Interviewer: The target is a YkgJ family cysteine cluster protein from Myxococcales: MSEQDKGAARDVRERYRELAAKVDTFFTRVQSRHGSAMQCKAGCTACCHVRLSVTALEASVIREGLAGLPEEERVRLAHRAKQGAPGACPALEADGRCAIYTWRPLVCRSHGVPIRHREPDGETSVSACEKNFEAGAGLPDVSPDCVLDQTTLSTVLGALDAAYADARGARRGERIRLDTLLGDSLL

The starting binder is a nanobody, numbered sequentially rather than by an antibody scheme: QVQLQESGGGLVQAGGSLRLSCAASGSIPGSYLMGWYRQAPGKEREFVAGIFSGSLTAYADSVKGRFTISRDNAKNTVYLQMNSLKPEDTAVYYCAVLRLDVEDDDTDDAGFSTYWGQGTQVTVSS

Co-folded model of the target and the binder:
């Protein structure tokens, strides 16, 4: 990559970090205002029982974080990822913590908050993790500034990922399975 | 509250050019993304082009190389230069501003809310 291309890729990663930090701040606001309706805390693993794929942009941030982990940790993660166990995220540790929590994908940062979805017919709906907001029954009481617009989030991430692909001369729209990403950390 | 005023739409023949403008009324300091979306009849609204803080720009595949987004911070205005227009570019074009600032957390559009303009029609005839 040229120096200009490296600079552009760095700029995109910075914009992504800003977005991720804002989602974390949004989560904190929701928890501050509606924490009694939320079960998101250390040890909750409700959202960690799926196999995820991530954008190339997100993968680049996770790779950087993995490079900073002790070798023993990377070996354990890679081995667990290659076992292919159904239903569990390879980043989930035995104690219920996420091994890549600091660098986790955007969806993992927003999972516990109320999310507005736009349906193909233009109608909107709001949903949340089944453990939160009385499995949905509490959602009508949530203040509007505590409902995250999914279309905004996904559109912005998609735009950043496209710019990241362009800066690298790569194909747009690449998805990388998290288990593949973690499994490659030994090589 | 931020209001967005689009202008510059119209009818143009394929291969032609148009320049859209979007002026924001009110202060939007620290805007994360200013950009354009479009919606053709019967289709979902789709991202066209955006400019983030500084000089970072992003474009949909379908417009890359033909459209150029730019911003004049002094006028609080974003522009979309559309060249080599095609009939499939026919749509209502919406200006959008995304804020990541949470200082106004008591407003209905705080947080991740996107402010939308009213739209301007672009029609490209074959």
């Amino acid at each position: 990559m040229s120096e200009q291309d490296k600079g552009a890729a760095r700029d995109v990663r910075e914009r992504y970090r800003e977005l991720a930090a804002k989602v974390d701040t949004f989560f904190t606001r929701v928890q501050s205002r509606h924490g009694s309706a939320m079960q998101c805390k250390a040890g909750c693993t409700a959202c960690c029982h799926v196999r995820l794929s991530v954008t190339a942009l997100e993968a680049s941030v996770i790779r950087e974080g993995l490079a900073g982990l002790p070798e023993e940790e990377r070996v354990r993660l890679a081995h667990r990822a290659k076992q292919g166990a159904p239903g569990a995220c390879p980043a989930l540790e035995a104690d219920g913590r996420c091994a890549i929590y600091t660098w986790r994908p955007l969806v993992c940062r927003s999972h516990g908050v109320p999310i507005r979805h736009r349906e193909p017919d233009g109608e909107t709906s709001v949903s949340a993790c089944e453990k939160n907001f009385e499995a949905g029954a509490g959602l009508p009481d949530v203040s509007p500034d505590c409902v995250l617009d999914q279309t905004t989030l996904s559109t912005v991430l998609g735009a950043l990922d496209a710019a990241y692909a362009d800066a690298r001369g790569a194909r747009r729209g690449e998805r990388i399975r998290l288990d593949t990403l973690l499994g490659d950390s030994l090589l | 509250q931020v209001q967005l005023q689009e202008s510059g739409g119209g009818l143009v023949q394929a291969g032609g050019s148009l320049r859209l403008s979007c002026a924001a009324s009110g202060s939007i300091p620290g805007s994360y993304l200013m950009g354009w979306y479009r919606q053709a009849p019967g289709k979902e609204r789709e991202f066209v082009a955006g400019i983030f803080s500084g000089s970072l720009t992003a474009y949909a595949d379908s417009v890359k190389g033909r459209f150029t987004i730019s911003r004049d911070n002094a006028k609080n205005t974003v522009y979309l230069q559309m060249n080599s227009l095609k009939p499939e570019d026919t749509a209502v074009y919406y200006c959008a501003v995304l804020r990541l600032d949470v200082e106004d957390d008591d407003t209905d559009d705080a947080g991740f809310s996107t402010y939308w303009g009213q739209g301007t029609q672009v029609t490209v005839s074959s």

How does it sit?

Designer: All structures and outcomes here are computed, not measured, and real binding may differ. The nanobody lies across two target helices, one bearing Arg15, Leu19, Lys22 and Phe26, the other Thr152, Val156, Ala159 and Leu160. All three CDR loops take part, along with some framework.

Interviewer: With that as the parent sequence, what about Leu33Ile + Leu98Ala?

Designer: Leu33 in CDR1 grazes target Val156, and Leu98 in CDR3 rests against target Thr152. The mutant is predicted to be deleterious. Both replacements make only glancing contact, and binder Tyr32 loses its hydrogen bond to the target's Arg15 backbone. Looser packing may be responsible, though neither mutation is isolated.

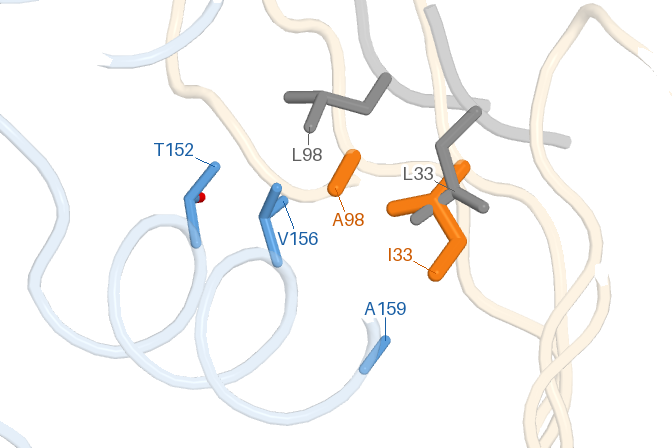
Leu33Ile + Leu98Ala, with old side chains gray, new ones orange, and target Thr152, Val156 and Ala159 blue. Throughout, dashed lines are the polar contacts of just the one model drawn; the text goes by what most predictions agree on, which may be fewer bonds.

Interviewer: What does Tyr32Phe do?

Designer: Besides making that hydrogen bond, Tyr32 lies against target Arg15 and Val156. The change is predicted to be neutral, so the parent sequence stays. Phenylalanine gives up the bond but adds packing with target Leu19 and Lys22, which may compensate.

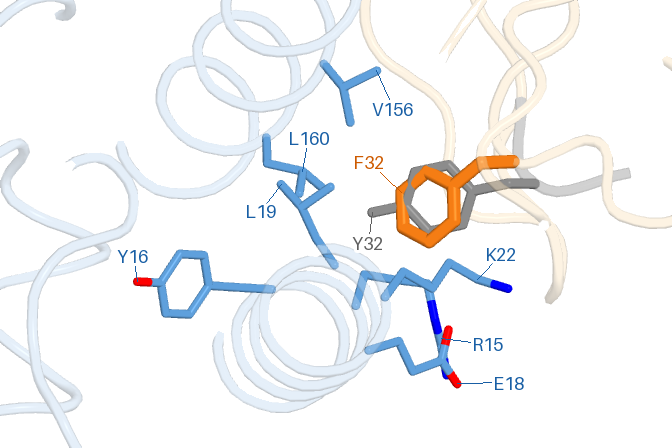
Tyr32Phe beside target Arg15, Leu19, Lys22 and Val156.

Interviewer: And Leu98Asn?

Designer: This replaces the leucine on target Thr152. It is predicted to be beneficial and becomes the parent sequence. Asn98 meets target Val156, as binder Leu100 now does too. The amide shows no hydrogen bond to the target, so the gain may come from how the loop settles.

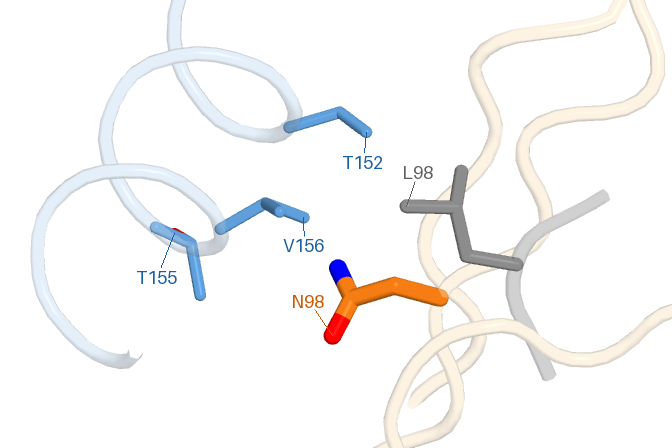
Leu98Asn near target Thr152, Thr155 and Val156.

Interviewer: How does Leu56Asn fare in CDR2?

Designer: Leu56 touches target Val12 and Ala163. The mutation is predicted to be deleterious. Asparagine only brushes target Ala8, Asp11 and Arg15, and binder Ser53 loses a hydrogen bond to that arginine. A polar amide probably suits this nonpolar patch poorly.

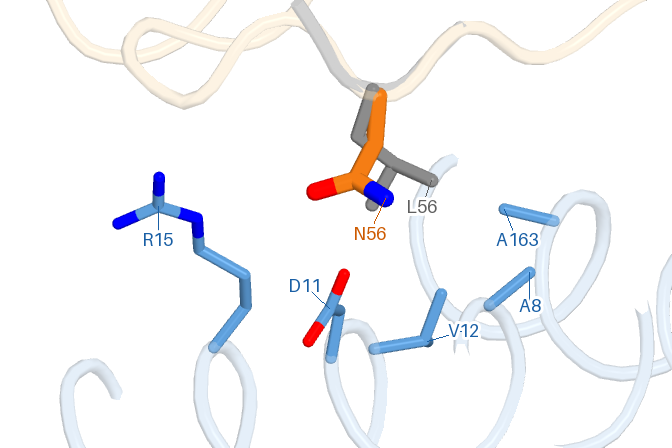
Leu56Asn with target Ala8, Asp11, Val12, Arg15 and Ala163.

Interviewer: What about Leu33Gly + Val102Tyr?

Designer: Leu33 now contacts target Val156 and Ala159. Val102 in CDR3 lies against target Lys22, Thr25 and Phe26, its backbone hydrogen-bonded to Arg29. Together the mutations are predicted to be deleterious. Glycine makes no lasting contact, and tyrosine merely skims target Arg29. Lost packing at either site could account for it.

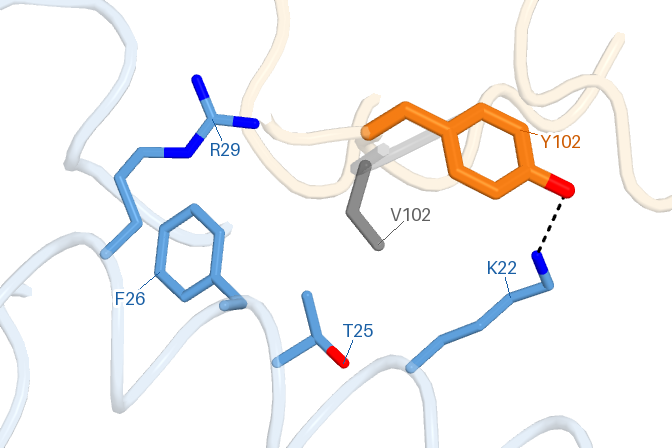
Val102Tyr beside target Lys22, Thr25, Phe26 and Arg29.

Interviewer: And Ala58Ser + Ser113Asp?

Designer: Ala58 in CDR2 meets target Ala162 and Ala163, while Ser113 in CDR3 grazes target Thr152. This pair is predicted to be beneficial, and both join Asn98 in the parent sequence. Ser58 sits against target Ala159 and hydrogen-bonds to its backbone, whereas Asp113 only brushes target Asp149 and Thr152. Binder Phe112 also gains a backbone-to-backbone hydrogen bond with target Asp149. The new bonds may outweigh those lost by binder Leu100 and Val102, but the credit cannot be divided.

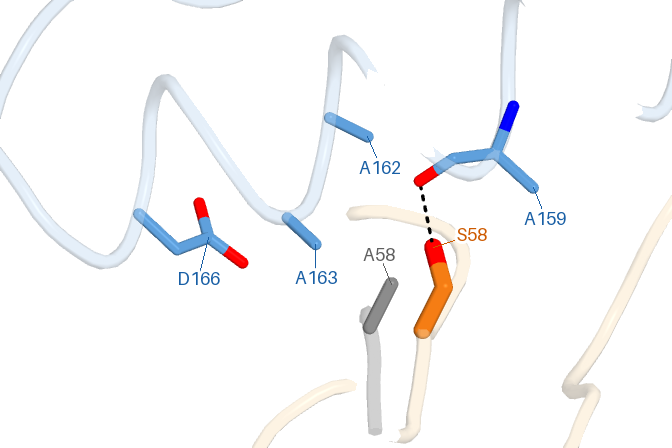
Ala58Ser near target Ala159, Ala162 and Ala163.

Interviewer: What happens with Phe52Lys + Val102Ile?

Designer: Phe52 in CDR2 covers target Ala159 and Leu160, and Val102 touches target Lys22, Thr25 and Phe26. The effect is predicted to be strongly deleterious. No reliable bound arrangement emerges, leaving no contacts to interpret. A positive charge on a nonpolar patch near target Arg15 is a plausible cause, but isoleucine could contribute.

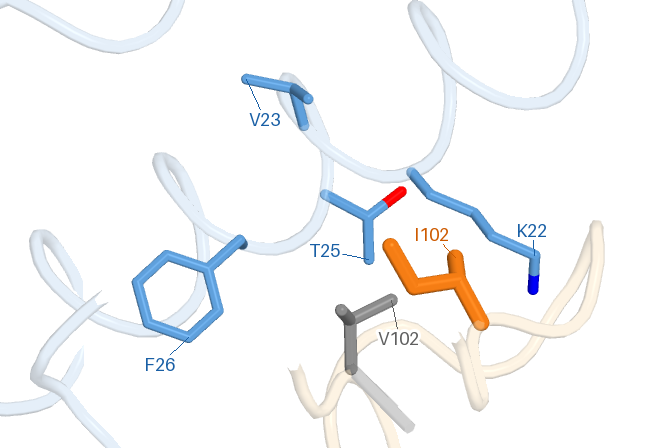
Val102Ile, overlaid on the parent's pose, with target Lys22, Thr25 and Phe26.

Interviewer: How about Ser53Thr?

Designer: In this parent sequence, Ser53 of CDR2 only just reaches target Arg15. The swap is predicted to be neutral and is not kept. Threonine lightly touches target Arg15 and Glu18, so its extra methyl group apparently finds little to do.

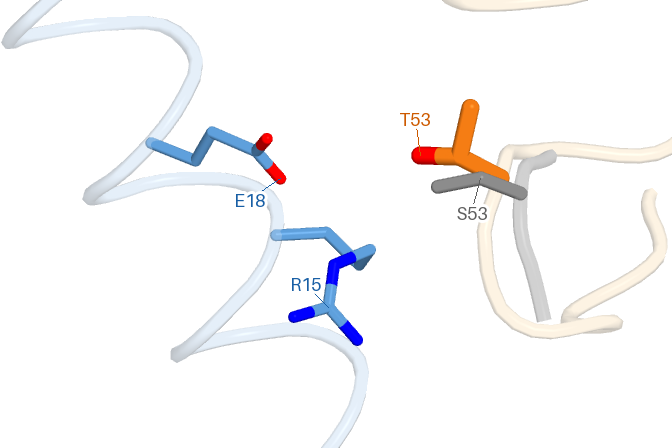
Ser53Thr beside target Arg15 and Glu18.

Interviewer: And Phe52Tyr?

Designer: This adds a hydroxyl to the ring on target Ala159 and Leu160, and is predicted to be deleterious. Tyrosine loses that packing and only skims target Arg15 and Val156. The hydroxyl may be hard to accommodate without a hydrogen-bonding partner.

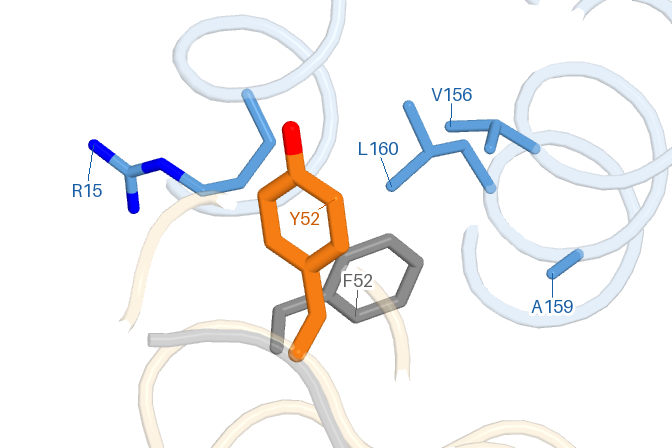
Phe52Tyr with target Arg15, Val156, Ala159 and Leu160.

Interviewer: What about Phe52Asn?

Designer: Here the same ring gives way to a small amide. That is predicted to be strongly deleterious, and the binder can no longer be placed with confidence. Presumably asparagine surrenders the nonpolar contact and supplies nothing in exchange.

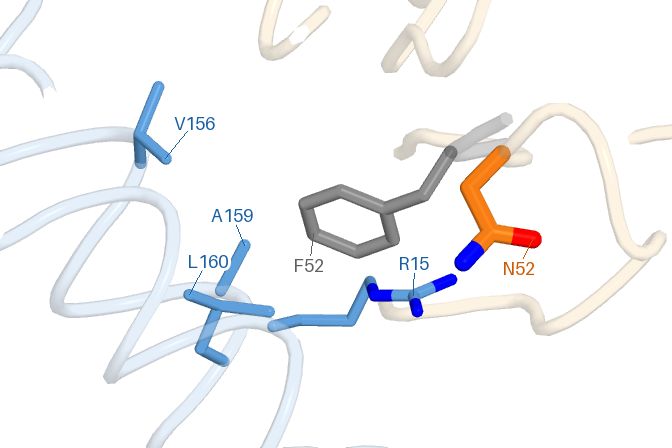
Phe52Asn near target Arg15, Val156, Ala159 and Leu160.

Interviewer: What does Phe112Leu do in CDR3?

Designer: Phe112 nestles among target Val23, Phe26, Leu148, Thr152 and Leu153, its backbone bonded to Asp149. The mutant is predicted to be neutral, so phenylalanine stays. Leucine retains the backbone bond and contact with target Phe26 and Leu148, suggesting that a smaller hydrophobic side chain covers the essentials.

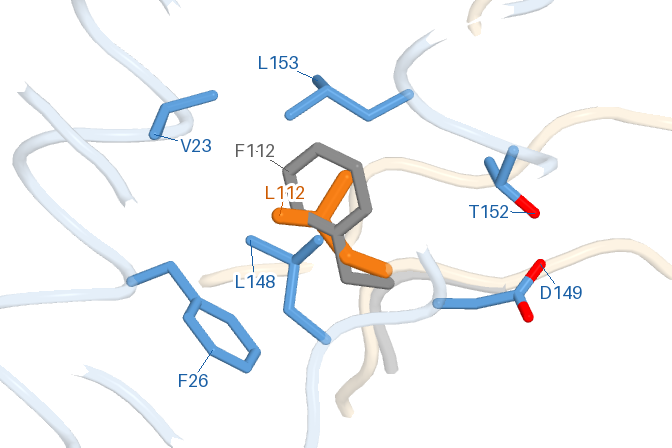
Phe112Leu among target Val23, Phe26, Leu148, Asp149 and Leu153.

Interviewer: And Leu33Lys + Leu56Phe?

Designer: Leu33 rests on target Val156, and Leu56 on target Val12 and Arg15. The combination is predicted to be strongly deleterious, with no trustworthy pose. Burying a charge at 33 or crowding at 56 could each be responsible, and this mutant cannot separate them.

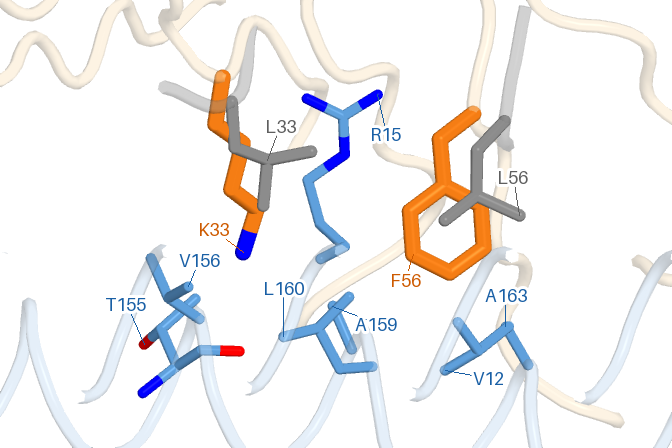
Leu33Lys + Leu56Phe, overlaid on the parent's pose, with target Val12, Arg15 and Val156.

Interviewer: How does Ser31Tyr fare?

Designer: Ser31 in CDR1 has no consistent contact with the target. The mutation is predicted to be beneficial and enters the parent sequence. Tyr31 lies along target Arg15, Glu18, Leu19 and Lys22, taking over from binder Tyr32 the hydrogen bond to the Arg15 backbone. The ring probably helps by reaching a surface serine cannot, including the nonpolar stems of charged side chains.

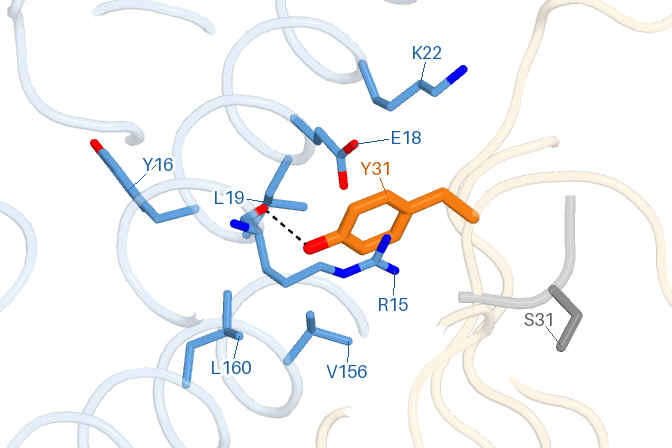
Ser31Tyr, with the old binder overlaid on the new pose, beside target Arg15, Glu18, Leu19 and Lys22.

Interviewer: And Tyr31Pro?

Designer: This replaces that hydrogen-bonded ring along the target helix, and is predicted to be deleterious. Proline keeps contact only with target Glu18 and Lys22. It lacks both the reach and the hydroxyl, which likely explains the loss.

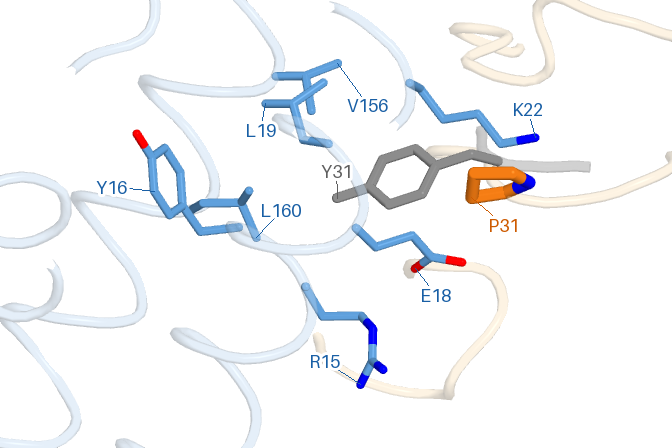
Tyr31Pro with target Arg15, Glu18, Leu19 and Lys22.

Interviewer: What about Leu56Phe alone?

Designer: Leu56 still touches target Val12 and Arg15. By itself the mutation is predicted to be strongly deleterious. Phenylalanine meets target Val12 and Ala163, while binder Tyr31 loses its packing with target Arg15 and Glu18 and cedes its hydrogen bond to binder Tyr32. The bulkier ring seems to disturb how CDR1 sits, so the earlier pairing proves nothing about Lys33.

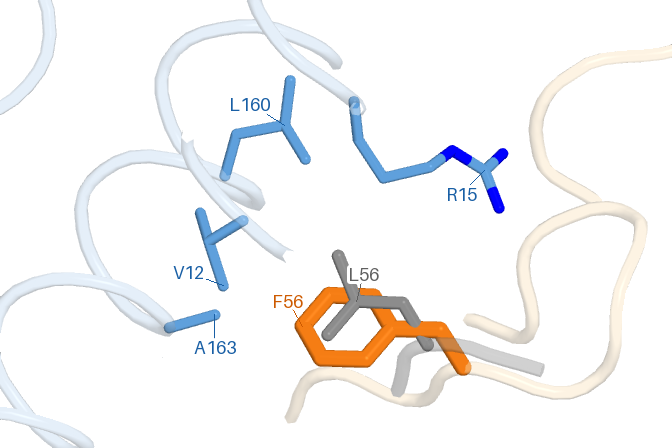
Leu56Phe near target Val12, Arg15, Leu160 and Ala163.

Interviewer: And Phe52Met + Ser58Ala?

Designer: Phe52 now spans target Val156, Ala159 and Leu160, and Ser58 bonds to the target's Ala159 backbone. The pair is predicted to be deleterious. Methionine keeps only target Leu160, while alanine touches target Ala159 without the bond. Either loss could matter.

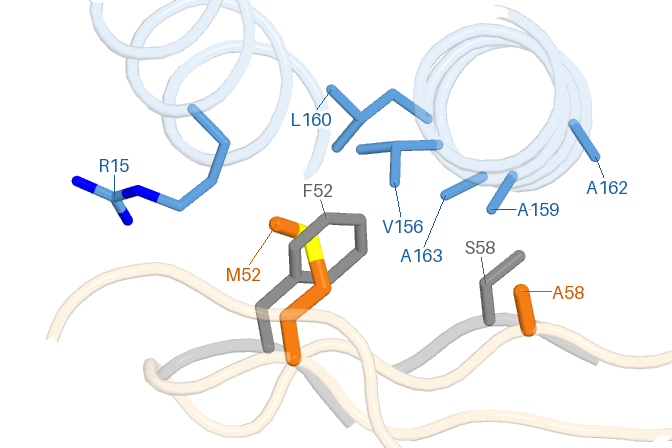
Phe52Met + Ser58Ala beside target Val156, Ala159 and Leu160.

Interviewer: What does Phe52Glu do?

Designer: It swaps the ring on target Val156, Ala159 and Leu160 for a negative charge. This is predicted to be neutral, and the parent sequence stands. Glutamate instead lies against target Arg15 and forms a salt bridge with it, which may repay the lost hydrophobic packing in a way the other replacements cannot.

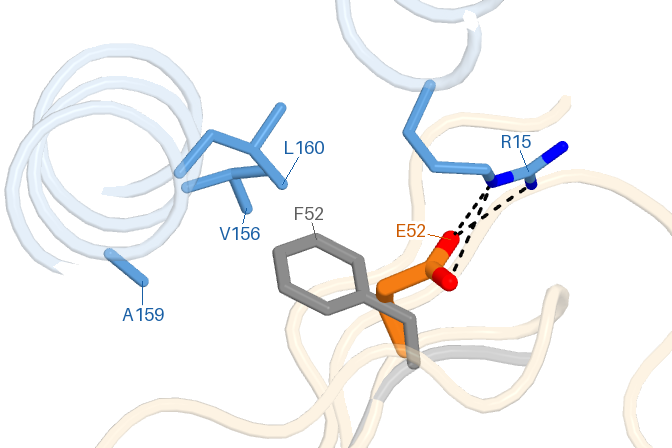
Phe52Glu with target Arg15, Val156, Ala159 and Leu160.

Interviewer: Which design comes out best?

Designer: Ser31Tyr + Ala58Ser + Leu98Asn + Ser113Asp. Relative to the start, the set is predicted to be strongly beneficial, with a confidently modelled interface.

Its sequence is: QVQLQESGGGLVQAGGSLRLSCAASGSIPGYYLMGWYRQAPGKEREFVAGIFSGSLTSYADSVKGRFTISRDNAKNTVYLQMNSLKPEDTAVYYCAVNRLDVEDDDTDDAGFDTYWGQGTQVTVSS

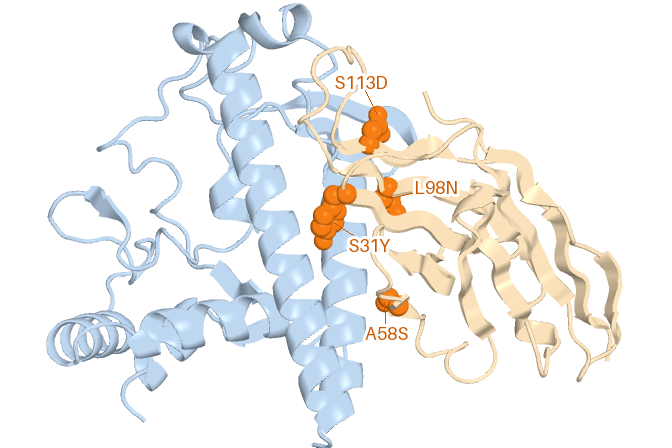
The final complex, target pale blue and binder pale orange, with side chains that differ from the start as orange spheres.

Interviewer: So what does this target want from a binder?

Designer: The predictions favor nonpolar cover across both helices, supported by hydrogen bonds to the target's backbone. That means tyrosine at binder position 31, reaching target Arg15 and Leu19, and leucine at 56, against target Val12. At 52 they favor phenylalanine over target Val156, Ala159 and Leu160, although glutamate paired with target Arg15 does about as well. Serine at 58 bonds to target Ala159, but its benefit appears only alongside binder Asp113, which in the final model forms a salt bridge with target Arg116.

In CDR3, asparagine is preferred to leucine at 98, and either phenylalanine or leucine serves at 112, against target Phe26 and Leu148.

The predictions disfavor proline at 31, asparagine or phenylalanine at 56, and asparagine or tyrosine at 52. They also lean toward keeping binder Leu33 and Val102 and avoiding lysine or methionine at 52, though that evidence comes only from paired mutations.